# Fitting a minibinder to a mixed surface on diguanylate cyclase

How can a small protein cover a few greasy side chains without stranding the polar groups around them? This site on a bacterial diguanylate cyclase mixes isoleucine and valine with asparagine, serine and charged residues, across helices and a glycine-containing loop. Polar groups that lose their water generally need new partners.

The target sequence is: MKVAFTSRGNSLDSEFDQVFGRAMYFIVYDTETNESETLENMAGVESAHGAGISAAKKIVDAKVEALVTGNCGPNAFNVLSGNGIKIYISNSKTVREALEEFKEGKLQTSNSPTKGGHWR

The starting binder, 70 residues in three helices, is: SLRERYERAYEKYRPRYERLLAKYKAEGLTFDQRFDRLAKEVDEEPEGGEEAVMAFAMFYKLERKAYYNQ

Nothing here is measured in a binding experiment; all structures and outcomes come from prediction. Every substitution is in the binder, and each trial is compared with the baseline, the best design up to that point.

## 1. What comes of glutamate 44 to proline with arginine 64 to histidine?

The design ranks lower. His64, in helix 3, gains a hydrogen bond to target Asp61, which arginine only grazed, while position 44 still just brushes target His49. The pose shifts, and binder Asp43 trades backbone hydrogen bonds with target Gly52 and Ile53 for one with Gly50. Proline may strain helix 2, but neither substitution is isolated.

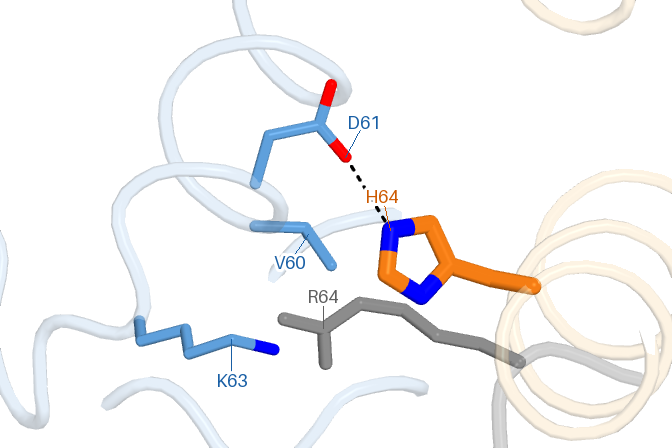
Arginine 64 to histidine near target Val60, Asp61 and Lys63, with the old side chain gray, the new one orange and target residues blue. Dashes in these pictures mark polar contacts in a single prediction; the text counts only contacts that most of the models share.

## 2. How does aspartate 36 to glutamate fare with arginine 64 to lysine?

The pair is predicted to be harmless but no better, so the baseline stays. The longer Glu36, in helix 2, keeps the salt bridge to target Lys57 and adds a hydrogen bond to Ser54. Lys64 bonds to the backbone of target Val60. Binder Asp43 makes the same trade as before, which therefore need not be costly.

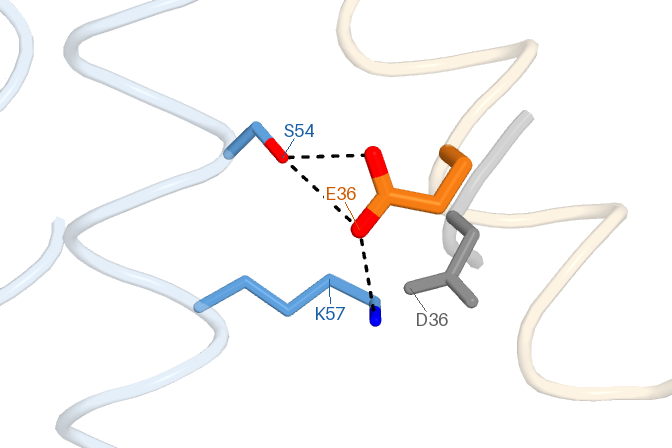
Aspartate 36 to glutamate beside target Ser54 and Lys57.

## 3. What about valine 42 to alanine with glutamate 50 to leucine?

The predicted effect is negative. Valine in helix 2 rests against target Ile53, which alanine scarcely reaches. In helix 3, Leu50 settles against target Pro74 and Asn78, where glutamate had only a glancing contact with Asn78. Either the smaller side chain or the lost charge could be responsible.

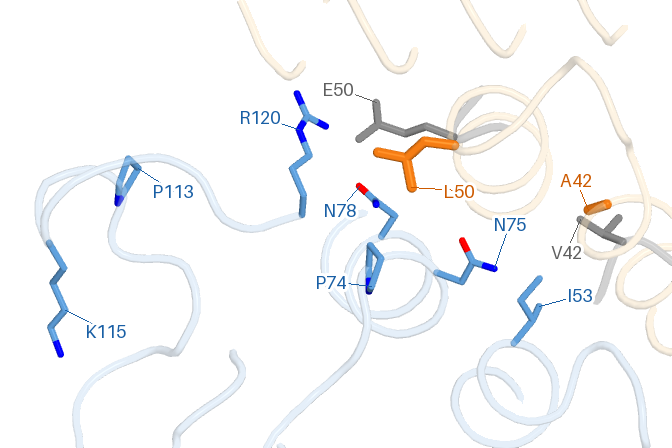
Valine 42 to alanine and glutamate 50 to leucine, with target residues including Ile53, Pro74 and Asn78.

## 4. What follows from tyrosine 6 to glycine and glutamate 44 to threonine?

This design ranks far lower and has no reliable placement on the target. Tyr6, in helix 1, normally covers target Gly82 and hydrogen-bonds to the backbone of Asn78. Glycine can do neither, and tends to loosen helices. That seems the likelier cause, though Thr44 may contribute.

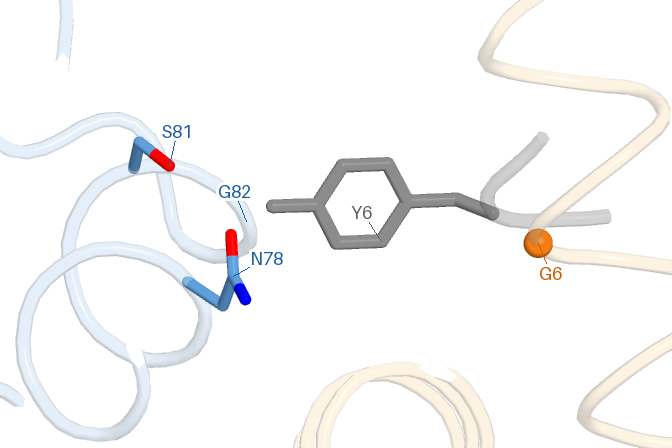
Tyrosine 6 to glycine near target Asn78, Ser81 and Gly82.

## 5. How do aspartate 43 to asparagine and lysine 61 to methionine rank?

They rank far lower, leaving the pose uncertain. Baseline Asp43, in helix 2, bonds to the backbone of target Gly52, Ile53 and Ser54, and to the Ser54 side chain. Backbone NH groups at the start of a helix suit a carboxylate, so neutral asparagine may be a poor replacement. Binder Lys61 only skims target Gly82 and Asn83, but its loss cannot be cleared of blame.

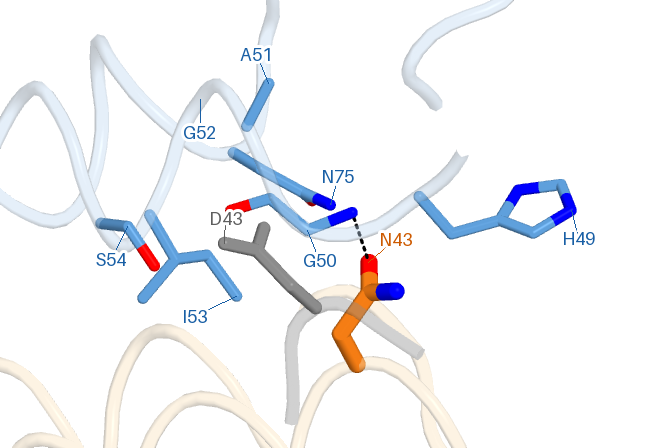
Aspartate 43 to asparagine beside target His49 through Ser54 and Asn75.

## 6. What happens with phenylalanine 56 to methionine and tyrosine 60 to aspartate?

The pair is predicted to be very harmful, and no dependable pose emerges. Two rings disappear from helix 3. Phe56 covers target Ile53 and Val79, while Tyr60 lies against target Lys57, Val60 and Asp61 and hydrogen-bonds to the last. Losing that much nonpolar surface plausibly undoes the fit.

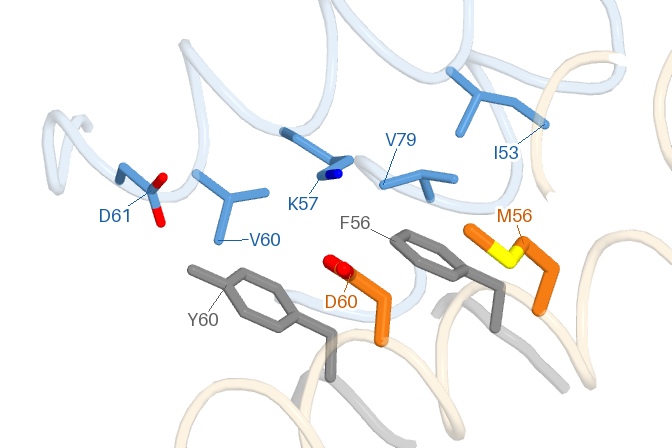
Phenylalanine 56 to methionine and tyrosine 60 to aspartate, with target Ile53, Lys57, Val60, Asp61 and Val79.

## 7. Where do phenylalanine 35 to leucine and glutamate 44 to alanine lead?

The predicted effect is strongly negative, with the binder's position unresolved. Phe35, in helix 2, leans on target Lys57, and an aromatic face can suit both lysine's carbon chain and its charge. Leucine lacks that face, although Ala44 shares the suspicion.

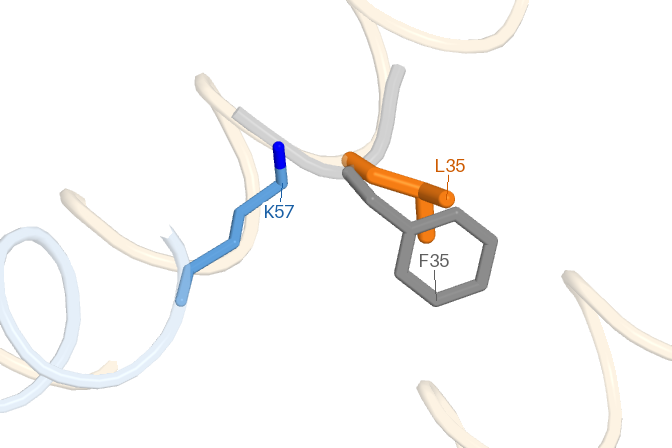
Phenylalanine 35 to leucine beside target Lys57.

## 8. What results from alanine 39 to proline with glutamate 44 to asparagine?

The design ranks lower. Pro39 meets target Ile53 just as alanine does, and Asn44 turns a faint contact with target His49 into packing and a hydrogen bond. These contacts do not explain the decline; proline within helix 2 might.

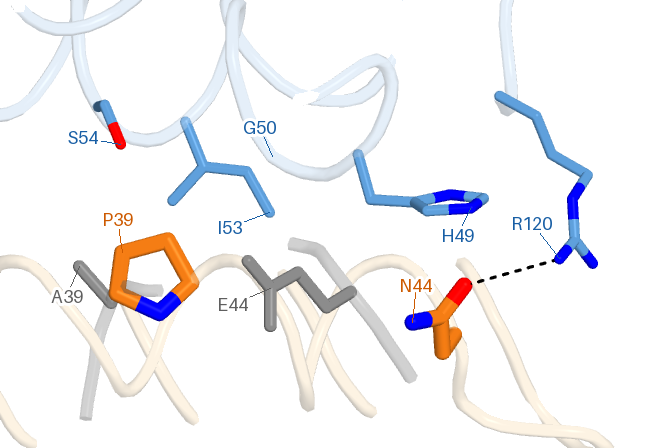
Alanine 39 to proline and glutamate 44 to asparagine, with target residues including His49, Ile53 and Ser54.

## 9. What does tyrosine 60 to glutamate do alone?

It is predicted to be very harmful, and the binder cannot be placed reliably. Tyrosine alone is replaced here, so the loss belongs to this position. Like the aspartate of trial 6, glutamate probably fails to cover target Lys57 and Val60, and puts a negative charge where a hydroxyl served target Asp61.

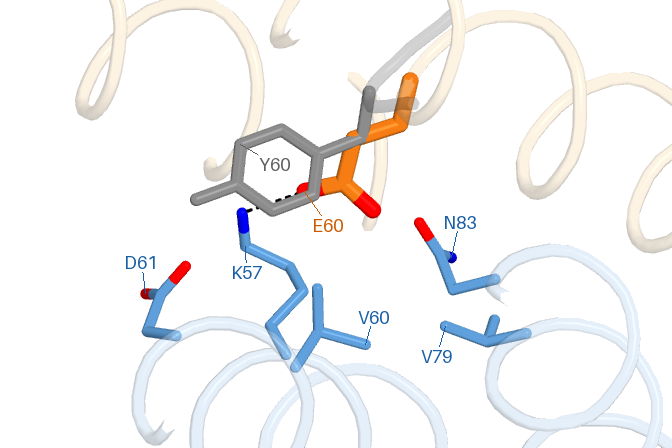
Tyrosine 60 to glutamate, with target Lys57, Val60, Asp61, Val79 and Asn83.

## 10. And alanine 39 to proline by itself?

The predicted effect is negative. Contact with target Ile53 survives, and binder Asp43 again moves toward target Gly50. Proline lacks the backbone NH that a helix relies on, so distortion of helix 2 is a reasonable inference, and could also account for trial 8.

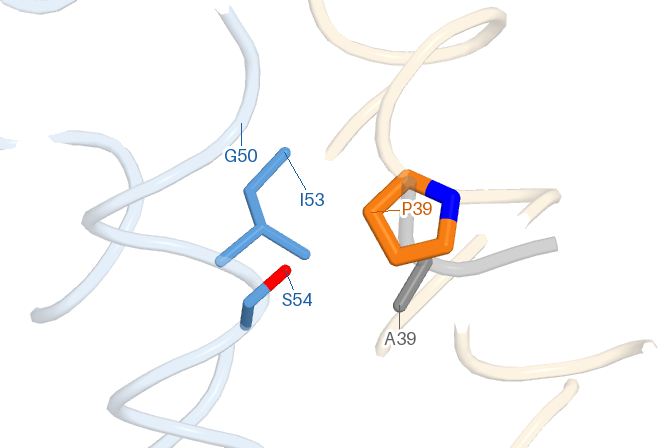
Alanine 39 to proline near target Gly50, Ile53 and Ser54.

## 11. How does tyrosine 6 to histidine fare with glutamate 44 to valine?

The combination ranks lower. His6 preserves tyrosine's hydrogen bond to the backbone of target Asn78 and its contact with Gly82, while Val44 sits more fully against target His49. The contacts offer no clear reason, though histidine is smaller and valine is a poor helix former.

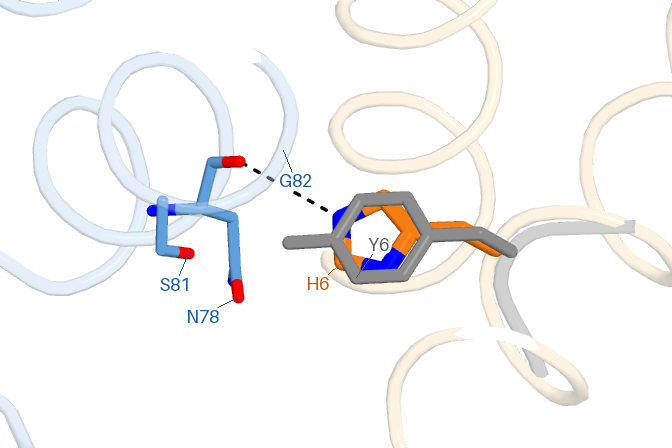
Tyrosine 6 to histidine near target Asn78, Ser81 and Gly82.

## 12. What comes of glutamate 44 to arginine with glycine 49 to glutamine?

The design ranks higher and becomes the baseline. Arg44 lies against target His49, and Gln49, in a binder loop where glycine had no steady contact, hydrogen-bonds to target Asn75. Binder Asp43 also bonds to His49, and binder Asp32 forms a salt bridge with target Lys57. Longer polar side chains may help by reaching the site's rim, but the credit cannot be divided.

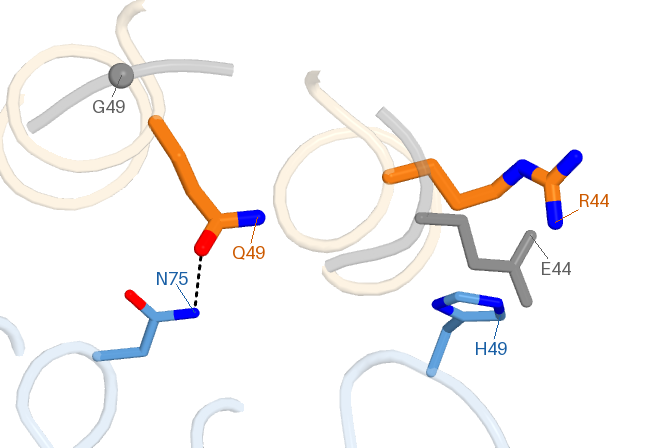
Glutamate 44 to arginine and glycine 49 to glutamine near target His49 and Asn75, with the old binder laid onto the new pose.

## 13. What is the effect of tyrosine 6 to leucine?

The predicted effect is strongly negative. Leucine still touches target Gly82 but cannot bond to the Asn78 backbone. Hydrogen bonds from binder Gln49 to target Asn75 and binder Ala57 to target Asn83 also vanish. Taken with the glycine and histidine variants, this suggests that position 6 needs a ring bearing a hydrogen-bond donor.

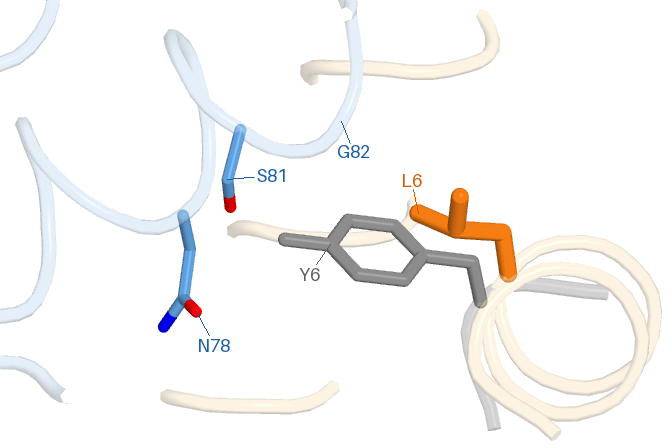
Tyrosine 6 to leucine near target Asn78, Ser81 and Gly82.

## 14. What about aspartate 32 to glutamate with tyrosine 68 to phenylalanine?

The pair is predicted to be harmful. In helix 2, Glu32 exchanges the salt bridge to target Lys57 for a backbone hydrogen bond, yet stays near the like charge of target Asp61. Position 68 makes no lasting target contact either way. The lost ion pair is a plausible but unproven cause.

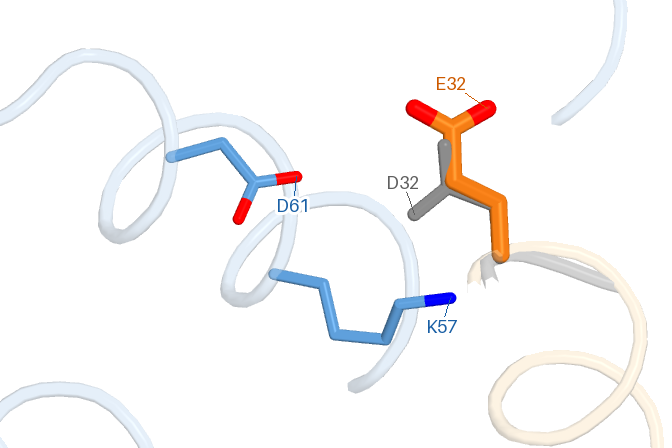
Aspartate 32 to glutamate beside target Lys57 and Asp61.

## 15. How do aspartate 43 to tryptophan and arginine 44 to lysine rank?

They rank far lower. Trp43 touches target His49, Gly50 and Arg120 but loses aspartate's hydrogen bonds to His49, Asn75 and the Gly50 backbone. Lys44 lets go of target His49. As in trial 5, the carboxylate seems hard to replace, though both trials include another substitution.

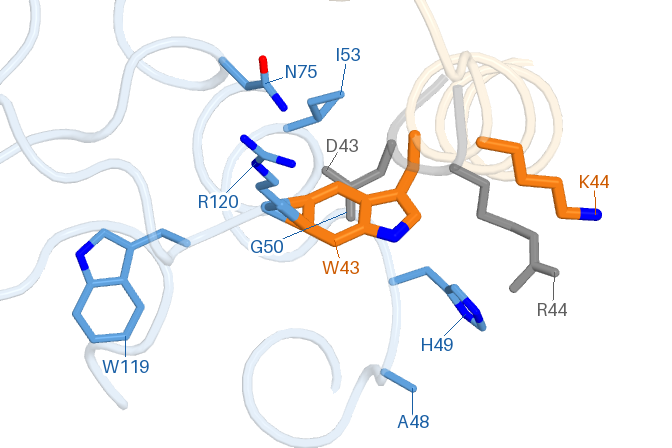
Aspartate 43 to tryptophan and arginine 44 to lysine, with target residues including His49, Gly50, Asn75 and Arg120.

## 16. What follows from leucine 2 to arginine and lysine 40 to glutamate?

The predicted effect is positive, and both enter the baseline. Arg2, in helix 1, brushes target Ser81, where leucine had no steady contact. Glu40, in helix 2, rests on target His49, which lysine only skimmed. An acid may suit that histidine better, but either substitution could supply the gain.

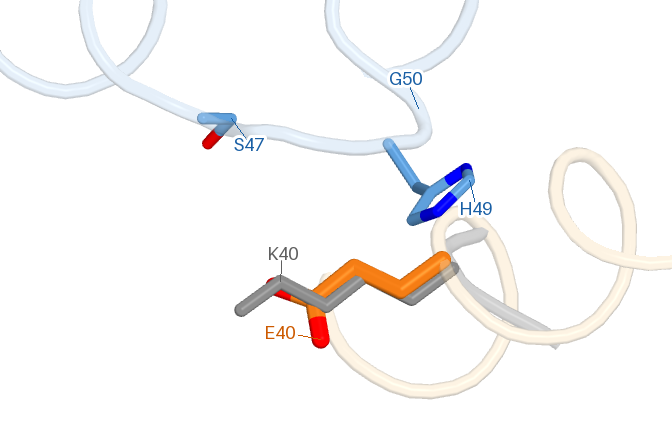
Lysine 40 to glutamate near target Ser47, His49 and Gly50.

## 17. What does valine 42 to leucine do?

It is predicted to be helpful and is carried forward. Leu42 actually touches target Ile53 less than valine does. Elsewhere, binder Arg2 meets target Phe77, and binder Asp43 moves from target His49 toward Ala51, forming a bond between its own backbone and that of Gly50. Binder Asp36 loses a hydrogen bond to target Ser54. The benefit seems indirect, perhaps because leucine supports the helix while keeping the bulk that alanine lacks.

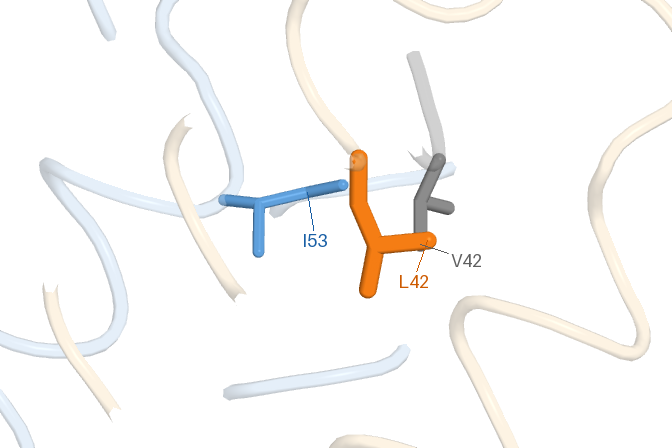
Valine 42 to leucine beside target Ile53.

## 18. What happens with valine 53 to leucine and tyrosine 60 to glutamine?

The design ranks far lower, without a trustworthy pose. Binder Val53, in helix 3, fits against target Ile53 and Asn75, where leucine might crowd. Gln60 is neutral but still lacks the ring that covers target Lys57 and Val60. Losing that ring fits all three replacements of Tyr60, though Leu53 may contribute here.

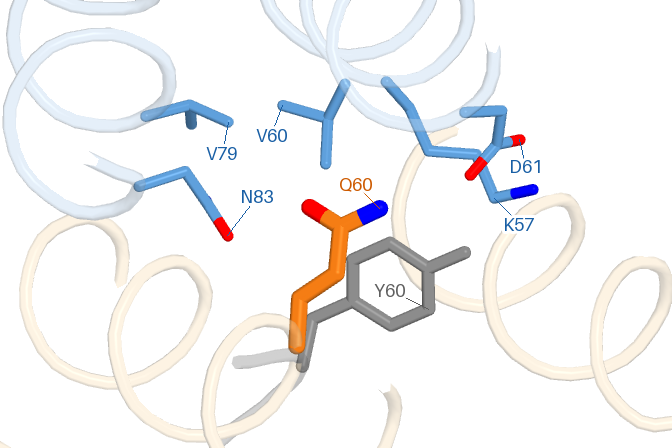
Tyrosine 60 to glutamine, with target Lys57, Val60, Asp61, Val79 and Asn83.

## What does this target want from a binder?

The best design comes from trial 17 and ranks far higher than the start, with a confidently predicted interface. It carries Arg2, Glu40, Leu42, Arg44 and Gln49.

Its sequence is: SRRERYERAYEKYRPRYERLLAKYKAEGLTFDQRFDRLAEELDREPEGQEEAVMAFAMFYKLERKAYYNQ

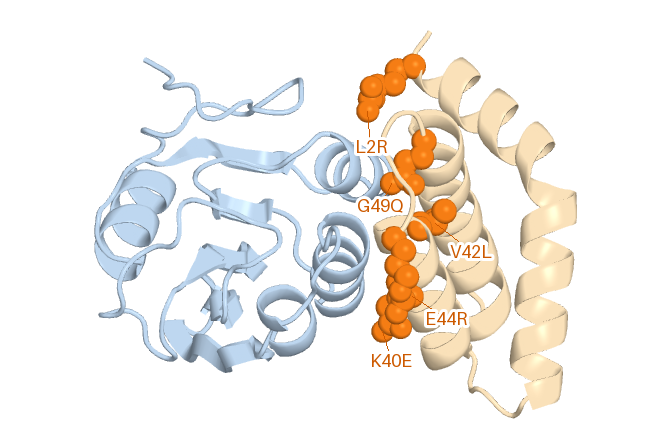
The final complex, with the target pale blue, the binder pale orange and side chains that differ from the start as orange spheres.

The predictions favor a nonpolar center, with binder Ala39, Val53, Phe56 and Ala57 covering target Ile53 and Val79. Two binder tyrosines have the clearest support from single substitutions: Tyr6 at target Asn78 and Gly82, and Tyr60 at target Lys57, Val60 and Asp61. Each combines a broad ring with a hydrogen bond.

Paired substitutions suggest keeping binder Asp43, which in the final model again bonds to the backbone of target Gly52 through Ser54. They also suggest that target Lys57 suits a ring at binder position 35, with either acid at 36. Leucine is preferred at 42, and the rim accommodates long polar side chains, including binder Arg2 by target Phe77 and Asn78 and binder Arg44 by target His49.

The predictions disfavor proline in helix 2, removing the rings at 6 or 60, and giving up the charge at 43. Extra contacts alone are a poor guide, since several designs gain them and still rank lower.